# Side-chain chemistry at a nanobody interface with an SCP2 domain

This site asks a binder to accommodate opposite charges at close quarters. On the target, an SCP2 sterol-binding domain-containing protein from a Hydrogenedentes bacterium, acidic and basic side chains are interspersed across helices and strands, so a charge that suits one neighbor may repel the next. The structures and binding effects described here all come from computation rather than measurement.

Target sequence: MTSSVGEFLDLLPRSIDPAMSANVSAVFQFVEERNDGVAVWSVTIADGAVDVARGRGANSDIALTASREAWSAMLSGELDAREAILIGKLKLEGDVTLVMQLQRIFRL

Starting nanobody (VHH) sequence: QVQLQESGGGLVQAGGSLRLSCAASGSISSIVEWTWYRQAPGKQREWVATMFSSGRTNYASSVEGRFTLSRDNAKNTVYLQMNSLKPEDTAVYYCNLDDGNGDYWGQGTQVTVSS

Here is the predicted structure of the unmutated complex.
């Protein structure tokens, strides 16, 4: 089990099924709220390749924002990502049609 | 709370090497991530490398293969070994520690790579 969203994303290129990313071309930003700002990871998916970098990219297609506690609960499986959206613990901004890819690509 | 102190910066010729250190002191609750950033004059702060609590590392493409993170958990210290340095690596290097409650920053150490 990973303890942080950053480490989860770092492992993603090695664990992702290429079939799940083959027809996806998008930039996802993962934003973790902190007391003094935010931590951001950018995940670029193109042509089945996955690249993960720390920081905001030029543009994102969708941004996912949650507290550290909410990210930990979602990554451990204690909180479903769809439930987190409904109760306001996960905020989505951008192309919300990409939300259906969360479970397939990121196993959220 | 937590204080970070960077050291090891200096002037070095292109192709040379430096090792930066970042030592944490104070009331450290946990170590989630160590991150190095750098900022050249007139530019935005740039991510360089991250070490996760597991010991796994991730590097910016501009430094991958040349820079290596390591740590000494007994000393609460992270190291950045910088090899094959280029003039474009010239910057103030900042250490960041995420301890689960927030981010802590060092004051920075200057690295200058002459051509």
């Amino acid at each position: 089990m990973t303890s942080s969203v950053g480490e989860f994303l770092d492992l993603l290129p090695r664990s992702i099924d290429p079939a799940m990313s083959a027809n996806v071309s998008a930039v996802f930003q993962f934003v973790e709220e902190r007391n003094d700002g935010v931590a951001v990871w950018s995940v670029t998916i193109a042509d089945g390749a996955v690249d993960v970098a720390r920081g905001r990219g030029a543009n994102s297609d969708i941004a996912l924002t949650a507290s550290r506690e909410a990210w930990s609960a979602m990554l451990s499986g204690e909180l479903d990502a769809r439930e987190a959206i409904l109760i306001g613990k996960l905020k989505l901004e951008g192309d919300v049609t990409l939300v259906m890819q969360l479970q397939r690509i990121f196993r959220l | 709370q937590v204080q970070l102190q960077e050291s090891g910066g200096g002037l070095v010729q292109a192709g040379g090497s430096l090792r930066l250190s970042c030592a944490a002191s104070g009331s450290i609750s946990s170590i989630v991530e160590w991150t190095w950033y750098r900022q050249a004059p007139g530019k935005q702060r740039e991510w360089v490398a991250t070490m996760f609590s597991s010991g796994r590392t991730n590097y910016a493409s501009s430094v991958e293969g040349r820079f290596t993170l390591s740590r000494d958990n007994a000393k609460n210290t992270v190291y950045l070994q910088m090899n094959s340095l280029k003039p474009e690596d010239t910057a103030v290097y900042y250490c960041n520690l995420d301890d689960g409650n927030g981010d802590y920053w060092g004051q920075g150490t200057q690295v200058t790579v002459s051509s």

Numbering is sequential along each chain and follows no antibody scheme. In the starting model, the binder's CDR2 loop lies against the target helix bearing Gly6, Glu7, Asp10, Leu11 and Arg14. CDR1 meets target Arg54 on a strand, while CDR3 reaches target Arg34, on another strand, and the helical Arg68. Every substitution is made in the binder and judged against the working design, the best sequence up to that point.

## The helix contact and the strand arginines

Changing arginine 56 to lysine in CDR2 is expected to weaken the complex greatly. The arginine forms a salt bridge with target Asp10 and rests against Leu11, despite the nearby positive charge of Arg14. Lysine keeps the charge but yields no reliable pose, suggesting that the reach and flat guanidinium group of arginine matter here. The starting sequence remains the working design.

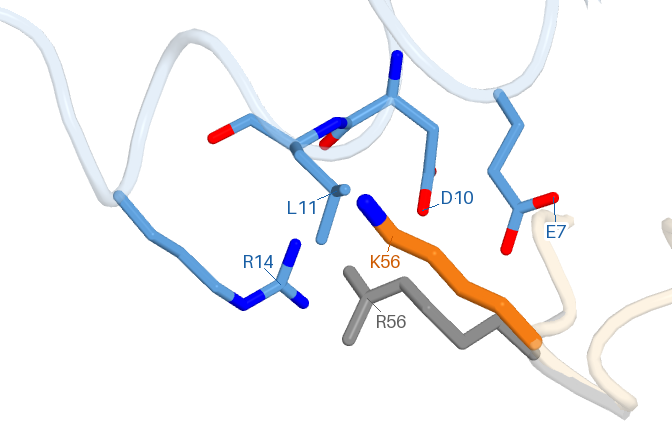
Arginine 56 to lysine, overlaid on the earlier pose near target Asp10, Leu11 and Arg14, with the old side chain gray, the new one orange and target residues blue. The close-ups each come from a single predicted structure, whose polar contacts are dashed; the description keeps to bonds found in a majority of the models.

For threonine 35 to glutamate in CDR1, the predicted effect on binding is favorable. Threonine hydrogen-bonds to target Arg54, whereas the longer, charged glutamate forms salt bridges with Arg34 and Arg54. The pose shifts: binder Tyr37 gains hydrogen bonds to these arginines, binder Glu33 trades Arg54 for Arg68, and binder Asp98 loses its bridge to Arg34. A carboxylate shared between the basic groups plausibly drives the gain, and Glu35 enters the working design.

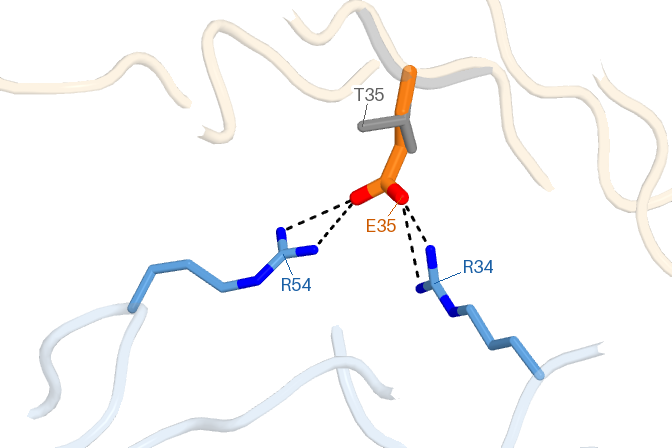
Threonine 35 to glutamate with target Arg34 and Arg54, the old binder overlaid on the new pose.

Shortening that residue, glutamate 35 to aspartate, sharply decreases predicted affinity. Aspartate still pairs with target Arg54 but no longer with Arg34, and binder Glu33 loses its bridge to Arg68. With one methylene fewer, the same charge apparently cannot span the strand arginines. Glutamate stays.

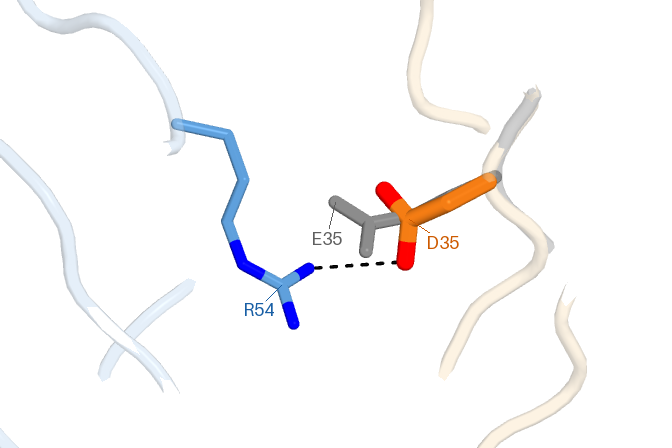
Glutamate 35 to aspartate with target Arg54, the old binder overlaid on the new pose.

Arginine 56 to tyrosine is expected to leave the complex much weaker. An aromatic ring could in principle cover target Leu11, but it offers Asp10 no positive charge, and the variant cannot be placed on the target with confidence. It is set aside.

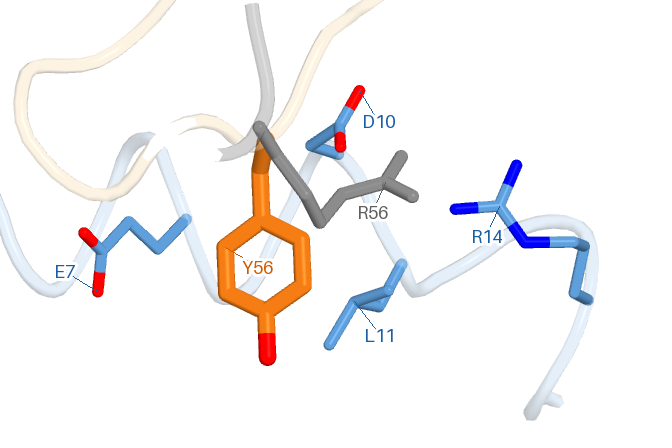
Arginine 56 to tyrosine near target Asp10, Leu11 and Arg14.

With glutamate 33 to lysine in CDR1, the computed verdict is strongly unfavorable. In the working design this glutamate bridges target Arg34 and Arg68. Reversing its charge probably turns attraction into repulsion, and no dependable pose emerges. Glu33 is retained.

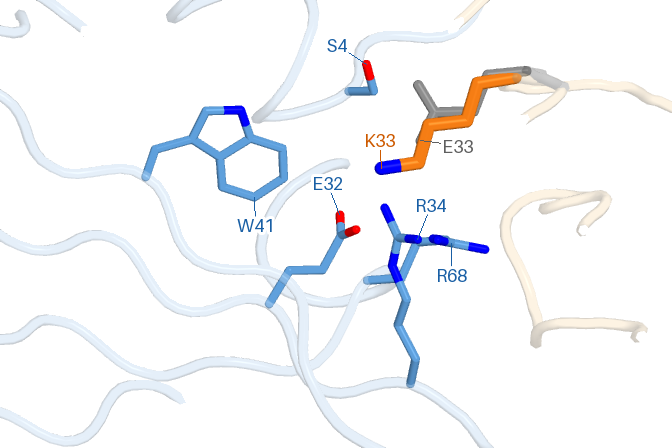
Glutamate 33 to lysine, overlaid on the earlier pose near target Glu32, Arg34 and Arg68.

Introducing arginine 56 to histidine lowers modelled affinity substantially. Histidine preserves the packing on target Leu11 and avoids the like charge of Arg14, but gives up the salt bridge to Asp10. Binder Asn58 comes to rest on Asp10, while binder Glu33 loses its bridge to target Arg68 and binder Asp103 its backbone hydrogen bond to target Asn35. In this design the arginine's pairing with Asp10 seems hard to replace, and Arg56 stays.

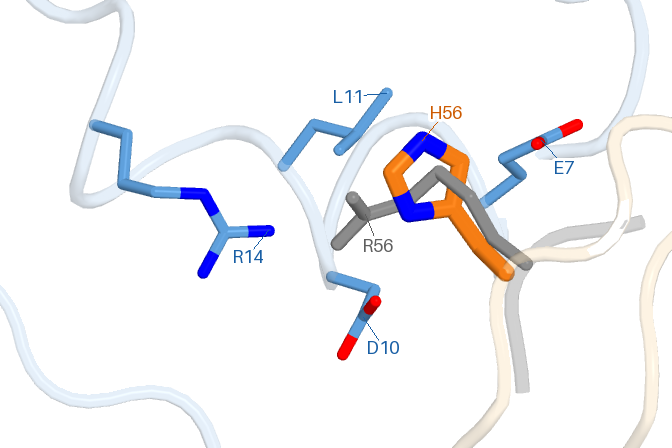
Arginine 56 to histidine near target Asp10, Leu11 and Arg14.

## The CDR1 edge and the CDR2 face

Valine 32 to arginine in CDR1 is expected to strengthen the complex. Valine has no persistent contact with the target, and the arginine lies near the like charge of target Arg68, which does not explain the gain. The benefit may be indirect, since Arg68 exchanges binder Glu33 for binder Asp103 as a salt-bridge partner. Arg32 is carried forward.

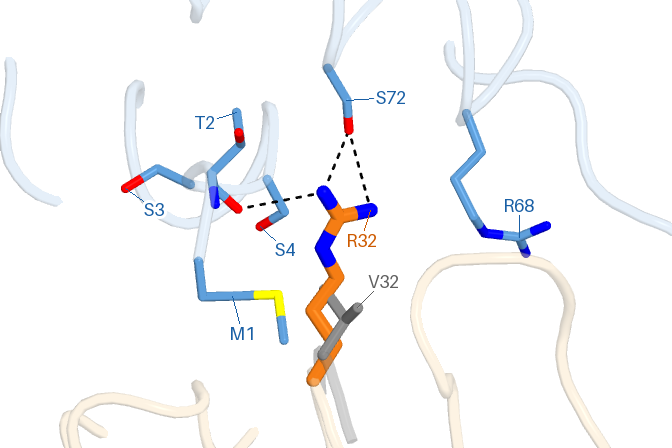
Valine 32 to arginine near target Ser4, Arg68 and Ser72.

For phenylalanine 52 to tyrosine in CDR2, the binding prediction is favorable. The ring still lies over target Gly6, Glu7 and Asp10, and the tyrosine adds hydrogen bonds to the Gly6 and Glu7 backbone and to Asp10. Binder Asn58 also packs against Asp10. These gains appear to outweigh the loss of binder Arg56's bridge to Asp10, binder Arg45's bridge to target Asp36 and binder Glu33's hydrogen bond to target Ser4. Tyr52 joins the working design.

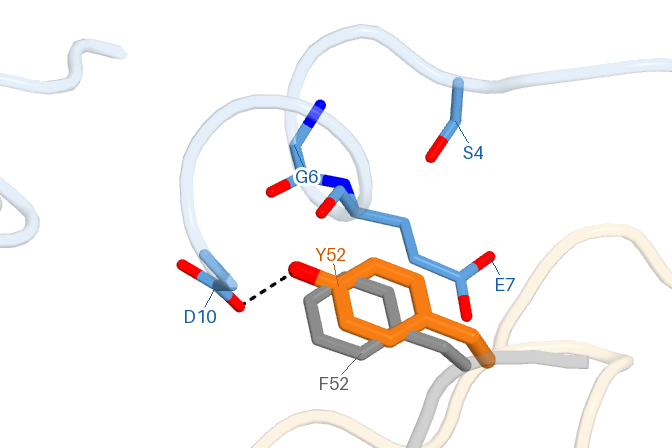
Phenylalanine 52 to tyrosine with target Gly6, Glu7 and Asp10.

Introduced into this background, arginine 56 to histidine leaves predicted affinity about the same. Either side chain rests on target Leu11, and histidine removes the like charge beside Arg14. The contrast with the earlier histidine variant probably arises because Arg56 no longer has a salt bridge to lose, Asp10 now being engaged by binder Tyr52. With no clear gain, arginine remains.

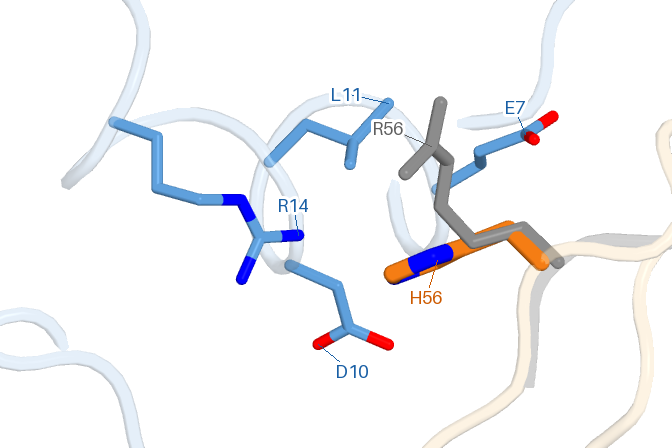
Arginine 56 to histidine beside target Asp10, Leu11 and Arg14.

Arginine 32 to asparagine is expected to weaken the complex markedly. In the current working design, the arginine lies against target Ser4 and Arg68 and forms a salt bridge with target Glu32, although Arg34 and Arg68 carry like charge nearby. The shorter, neutral asparagine holds no lasting contact. Target Arg68 returns from binder Asp103 to Glu33, and binder Tyr52 loses its hydrogen bond to the Glu7 backbone. Length and charge may both count, and Arg32 is kept.

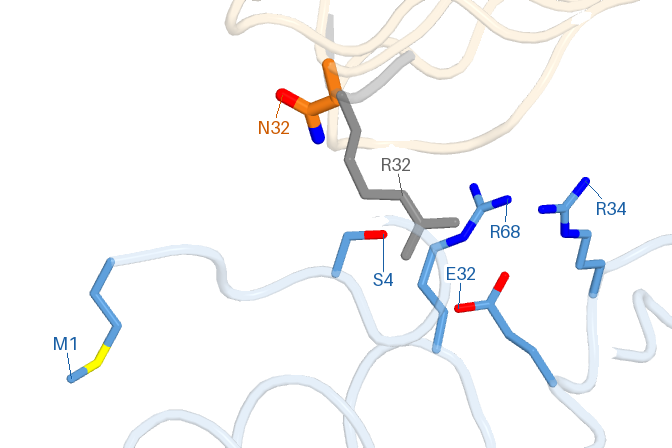
Arginine 32 to asparagine near target Ser4, Glu32, Arg34 and Arg68.

For serine 54 to threonine in CDR2, the computed verdict is roughly neutral. The hydrogen bond to target Glu7 survives, and threonine adds some packing against that residue. The hydroxyl seems to be the useful feature, with the extra methyl merely tolerated. The working design keeps serine.

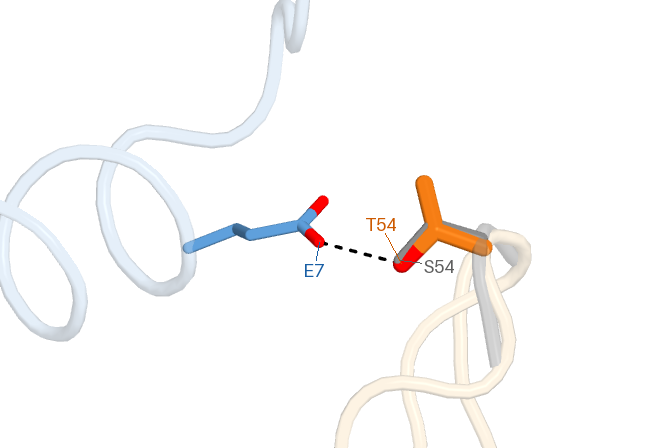
Serine 54 to threonine with target Glu7.

Removing a side chain through arginine 32 to glycine greatly decreases predicted affinity. The contacts with target Ser4, Glu32 and Arg68 disappear, as do binder Glu33's bridge to Arg34, Asp103's bridge to Arg68 and Tyr52's bond to the Glu7 backbone. New hydrogen bonds from binder Glu33 to Ser4 and Tyr37 to Arg34 evidently do not compensate. As with asparagine, the spread of losses suggests that Arg32 helps seat the whole binder, and it stays.

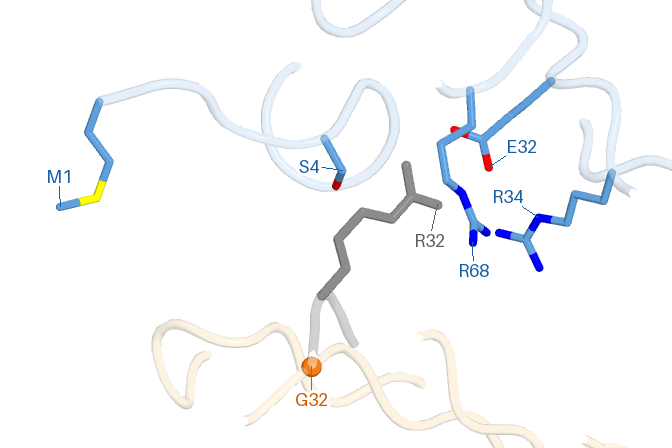
Arginine 32 to glycine near target Ser4, Glu32, Arg34 and Arg68.

## Polar and aromatic contacts across the CDR loops

Glutamate 33 to glycine is expected to destabilize the complex severely. It deletes a salt bridge to target Arg34 and leaves the pose uncertain. Because glycine adds no repelling charge, this result and the lysine variant together suggest that the carboxylate itself contributes, although added backbone flexibility may also play a part. Glu33 is preserved.

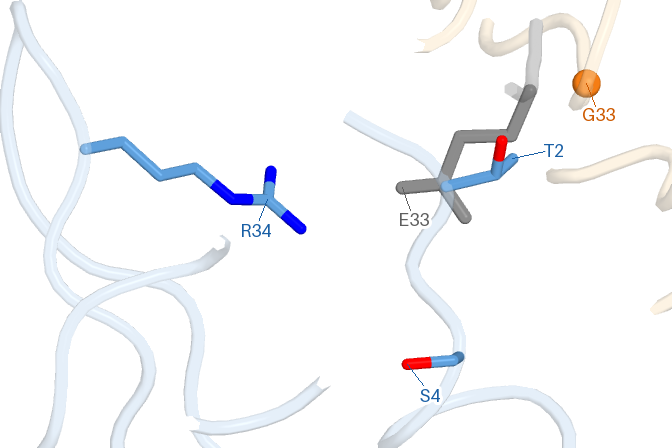
Glutamate 33 to glycine near target Ser4 and Arg34.

With tyrosine 52 to valine, the predicted effect is strongly unfavorable. Valine has neither the ring that covers target Gly6, Glu7 and Asp10 nor the hydroxyl available to bond with them, and no trustworthy pose results. A small hydrophobic group seems insufficient on this helix surface, so tyrosine remains.

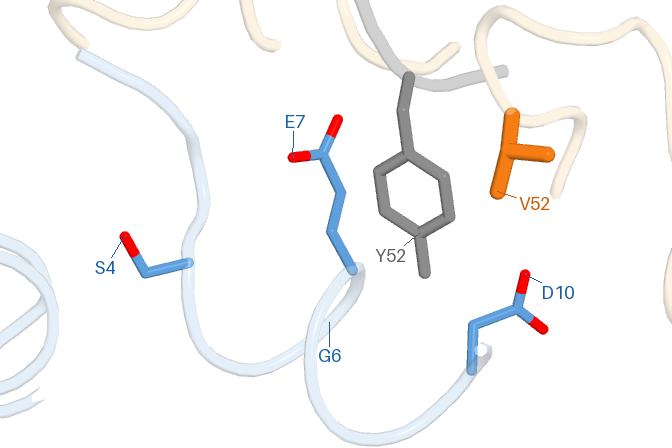
Tyrosine 52 to valine near target Gly6, Glu7 and Asp10.

Introducing aspartate 103 to arginine in CDR3 steeply reduces modelled affinity. Aspartate pairs with target Arg68, though it sits near the like-charged Asp36. Arginine forfeits that bridge and presses against the positive target Arg34, which probably accounts for much of the loss. Binder Trp105 gains contact with Asp36 and Tyr37 bonds to Arg34, but Tyr52 loses its bond to the Glu7 backbone. The variant is not adopted.

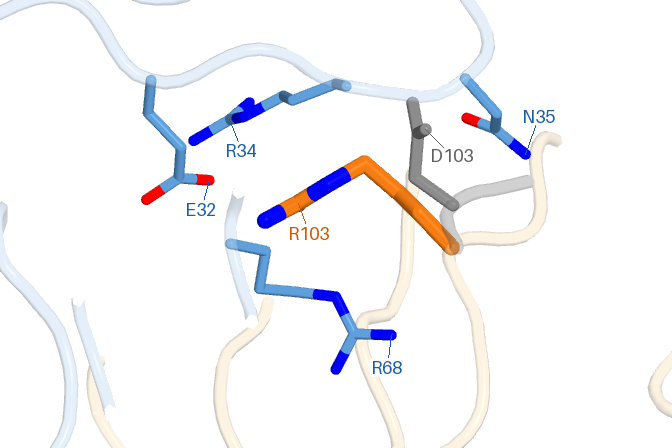
Aspartate 103 to arginine near target Arg34, Asn35 and Arg68.

Serine 54 to aspartate is expected to weaken the complex considerably. A hydrogen bond to target Glu7 gives way to neighboring carboxylates, which presumably repel. Farther away, binder Arg32 loses its bridge to target Glu32 and binder Glu33 its bridge to Arg34, and they hydrogen-bond instead to target Ser72 and Ser4, respectively. Serine is retained.

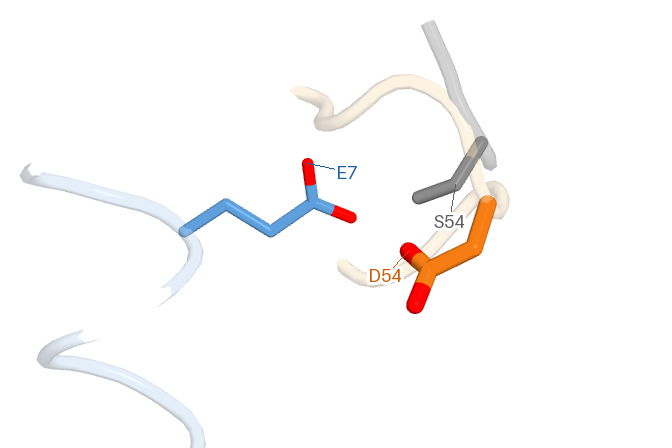
Serine 54 to aspartate with target Glu7.

For glutamate 35 to serine, the binding prediction is highly unfavorable. The bridges to target Arg34 and Arg54 vanish, and serine makes no stable contact in their place. Binder Arg45 regains its bridge to target Asp36, while binder Tyr52 loses its bond to the Glu7 backbone. Together with the threonine and aspartate results, this implies a need for both charge and reach. Glu35 stays.

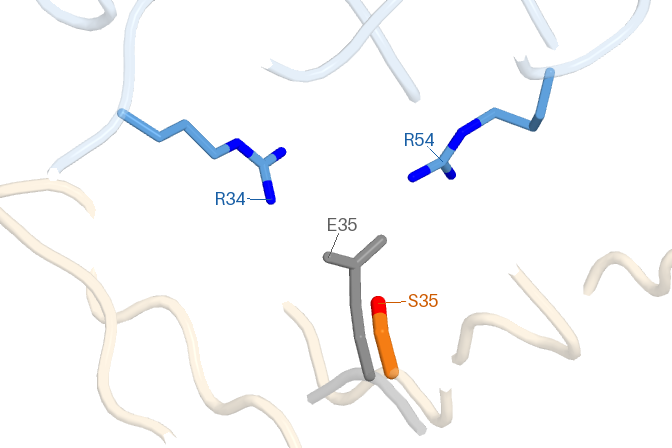
Glutamate 35 to serine near target Arg34 and Arg54.

Introducing glycine 100 to serine in CDR3 greatly lowers predicted affinity. Glycine only grazes target Arg68 and Glu69, and serine has no steady partner, so local contacts explain little. The loop may need a backbone shape that favors glycine. Elsewhere, binder Arg32 loses its bridge to target Glu32 and its packing on Arg68, while binder Glu33 pairs with Arg68 and Tyr37 with Arg34. Glycine is kept.

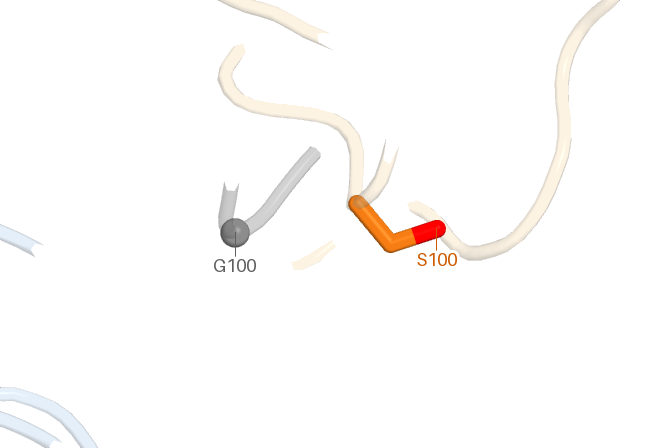
Glycine 100 to serine, with the old binder overlaid on the new pose and no target residue close enough to draw.

## The assembled interface

The best design overall carries threonine 35 to glutamate, valine 32 to arginine and phenylalanine 52 to tyrosine. It is predicted to bind far better than the starting nanobody, and its interface is modelled with confidence.

Final sequence: QVQLQESGGGLVQAGGSLRLSCAASGSISSIREWEWYRQAPGKQREWVATMYSSGRTNYASSVEGRFTLSRDNAKNTVYLQMNSLKPEDTAVYYCNLDDGNGDYWGQGTQVTVSS

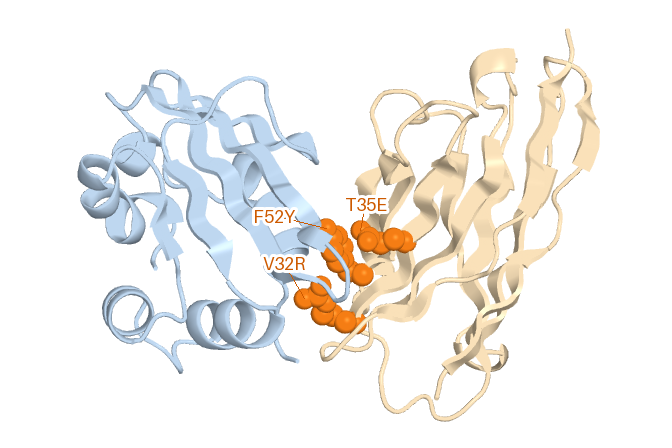
The final complex, with the target pale blue, the binder pale orange and the side chains that differ from the start as orange spheres.

The predictions favor acidic side chains facing the target's arginines: binder Glu35 long enough to span Arg34 and Arg54, Glu33 beside Arg34, and Asp103 beside Arg68. Binder Asp98 also pairs with Arg68, and framework Tyr37 and Trp47 contact target Arg54, though these positions are not varied. At binder position 32 the preference is for arginine, which reaches target Glu32 and packs on Ser4 and Arg68 despite the positive surroundings.

Against the helix bearing target Glu7 and Asp10, the models favor an aromatic ring with a hydroxyl at binder position 52 and a small hydroxyl side chain, serine or threonine, at 54. Position 56 favors arginine while it bridges Asp10, but also accepts histidine over Leu11 in the design with Arg32 and Tyr52. The predictions argue against reversing the charge at binder positions 33 or 103, shortening the side chains at 32, 33, 35 or 52, placing an acid beside target Glu7, and replacing binder Gly100 with even a side chain as small as serine.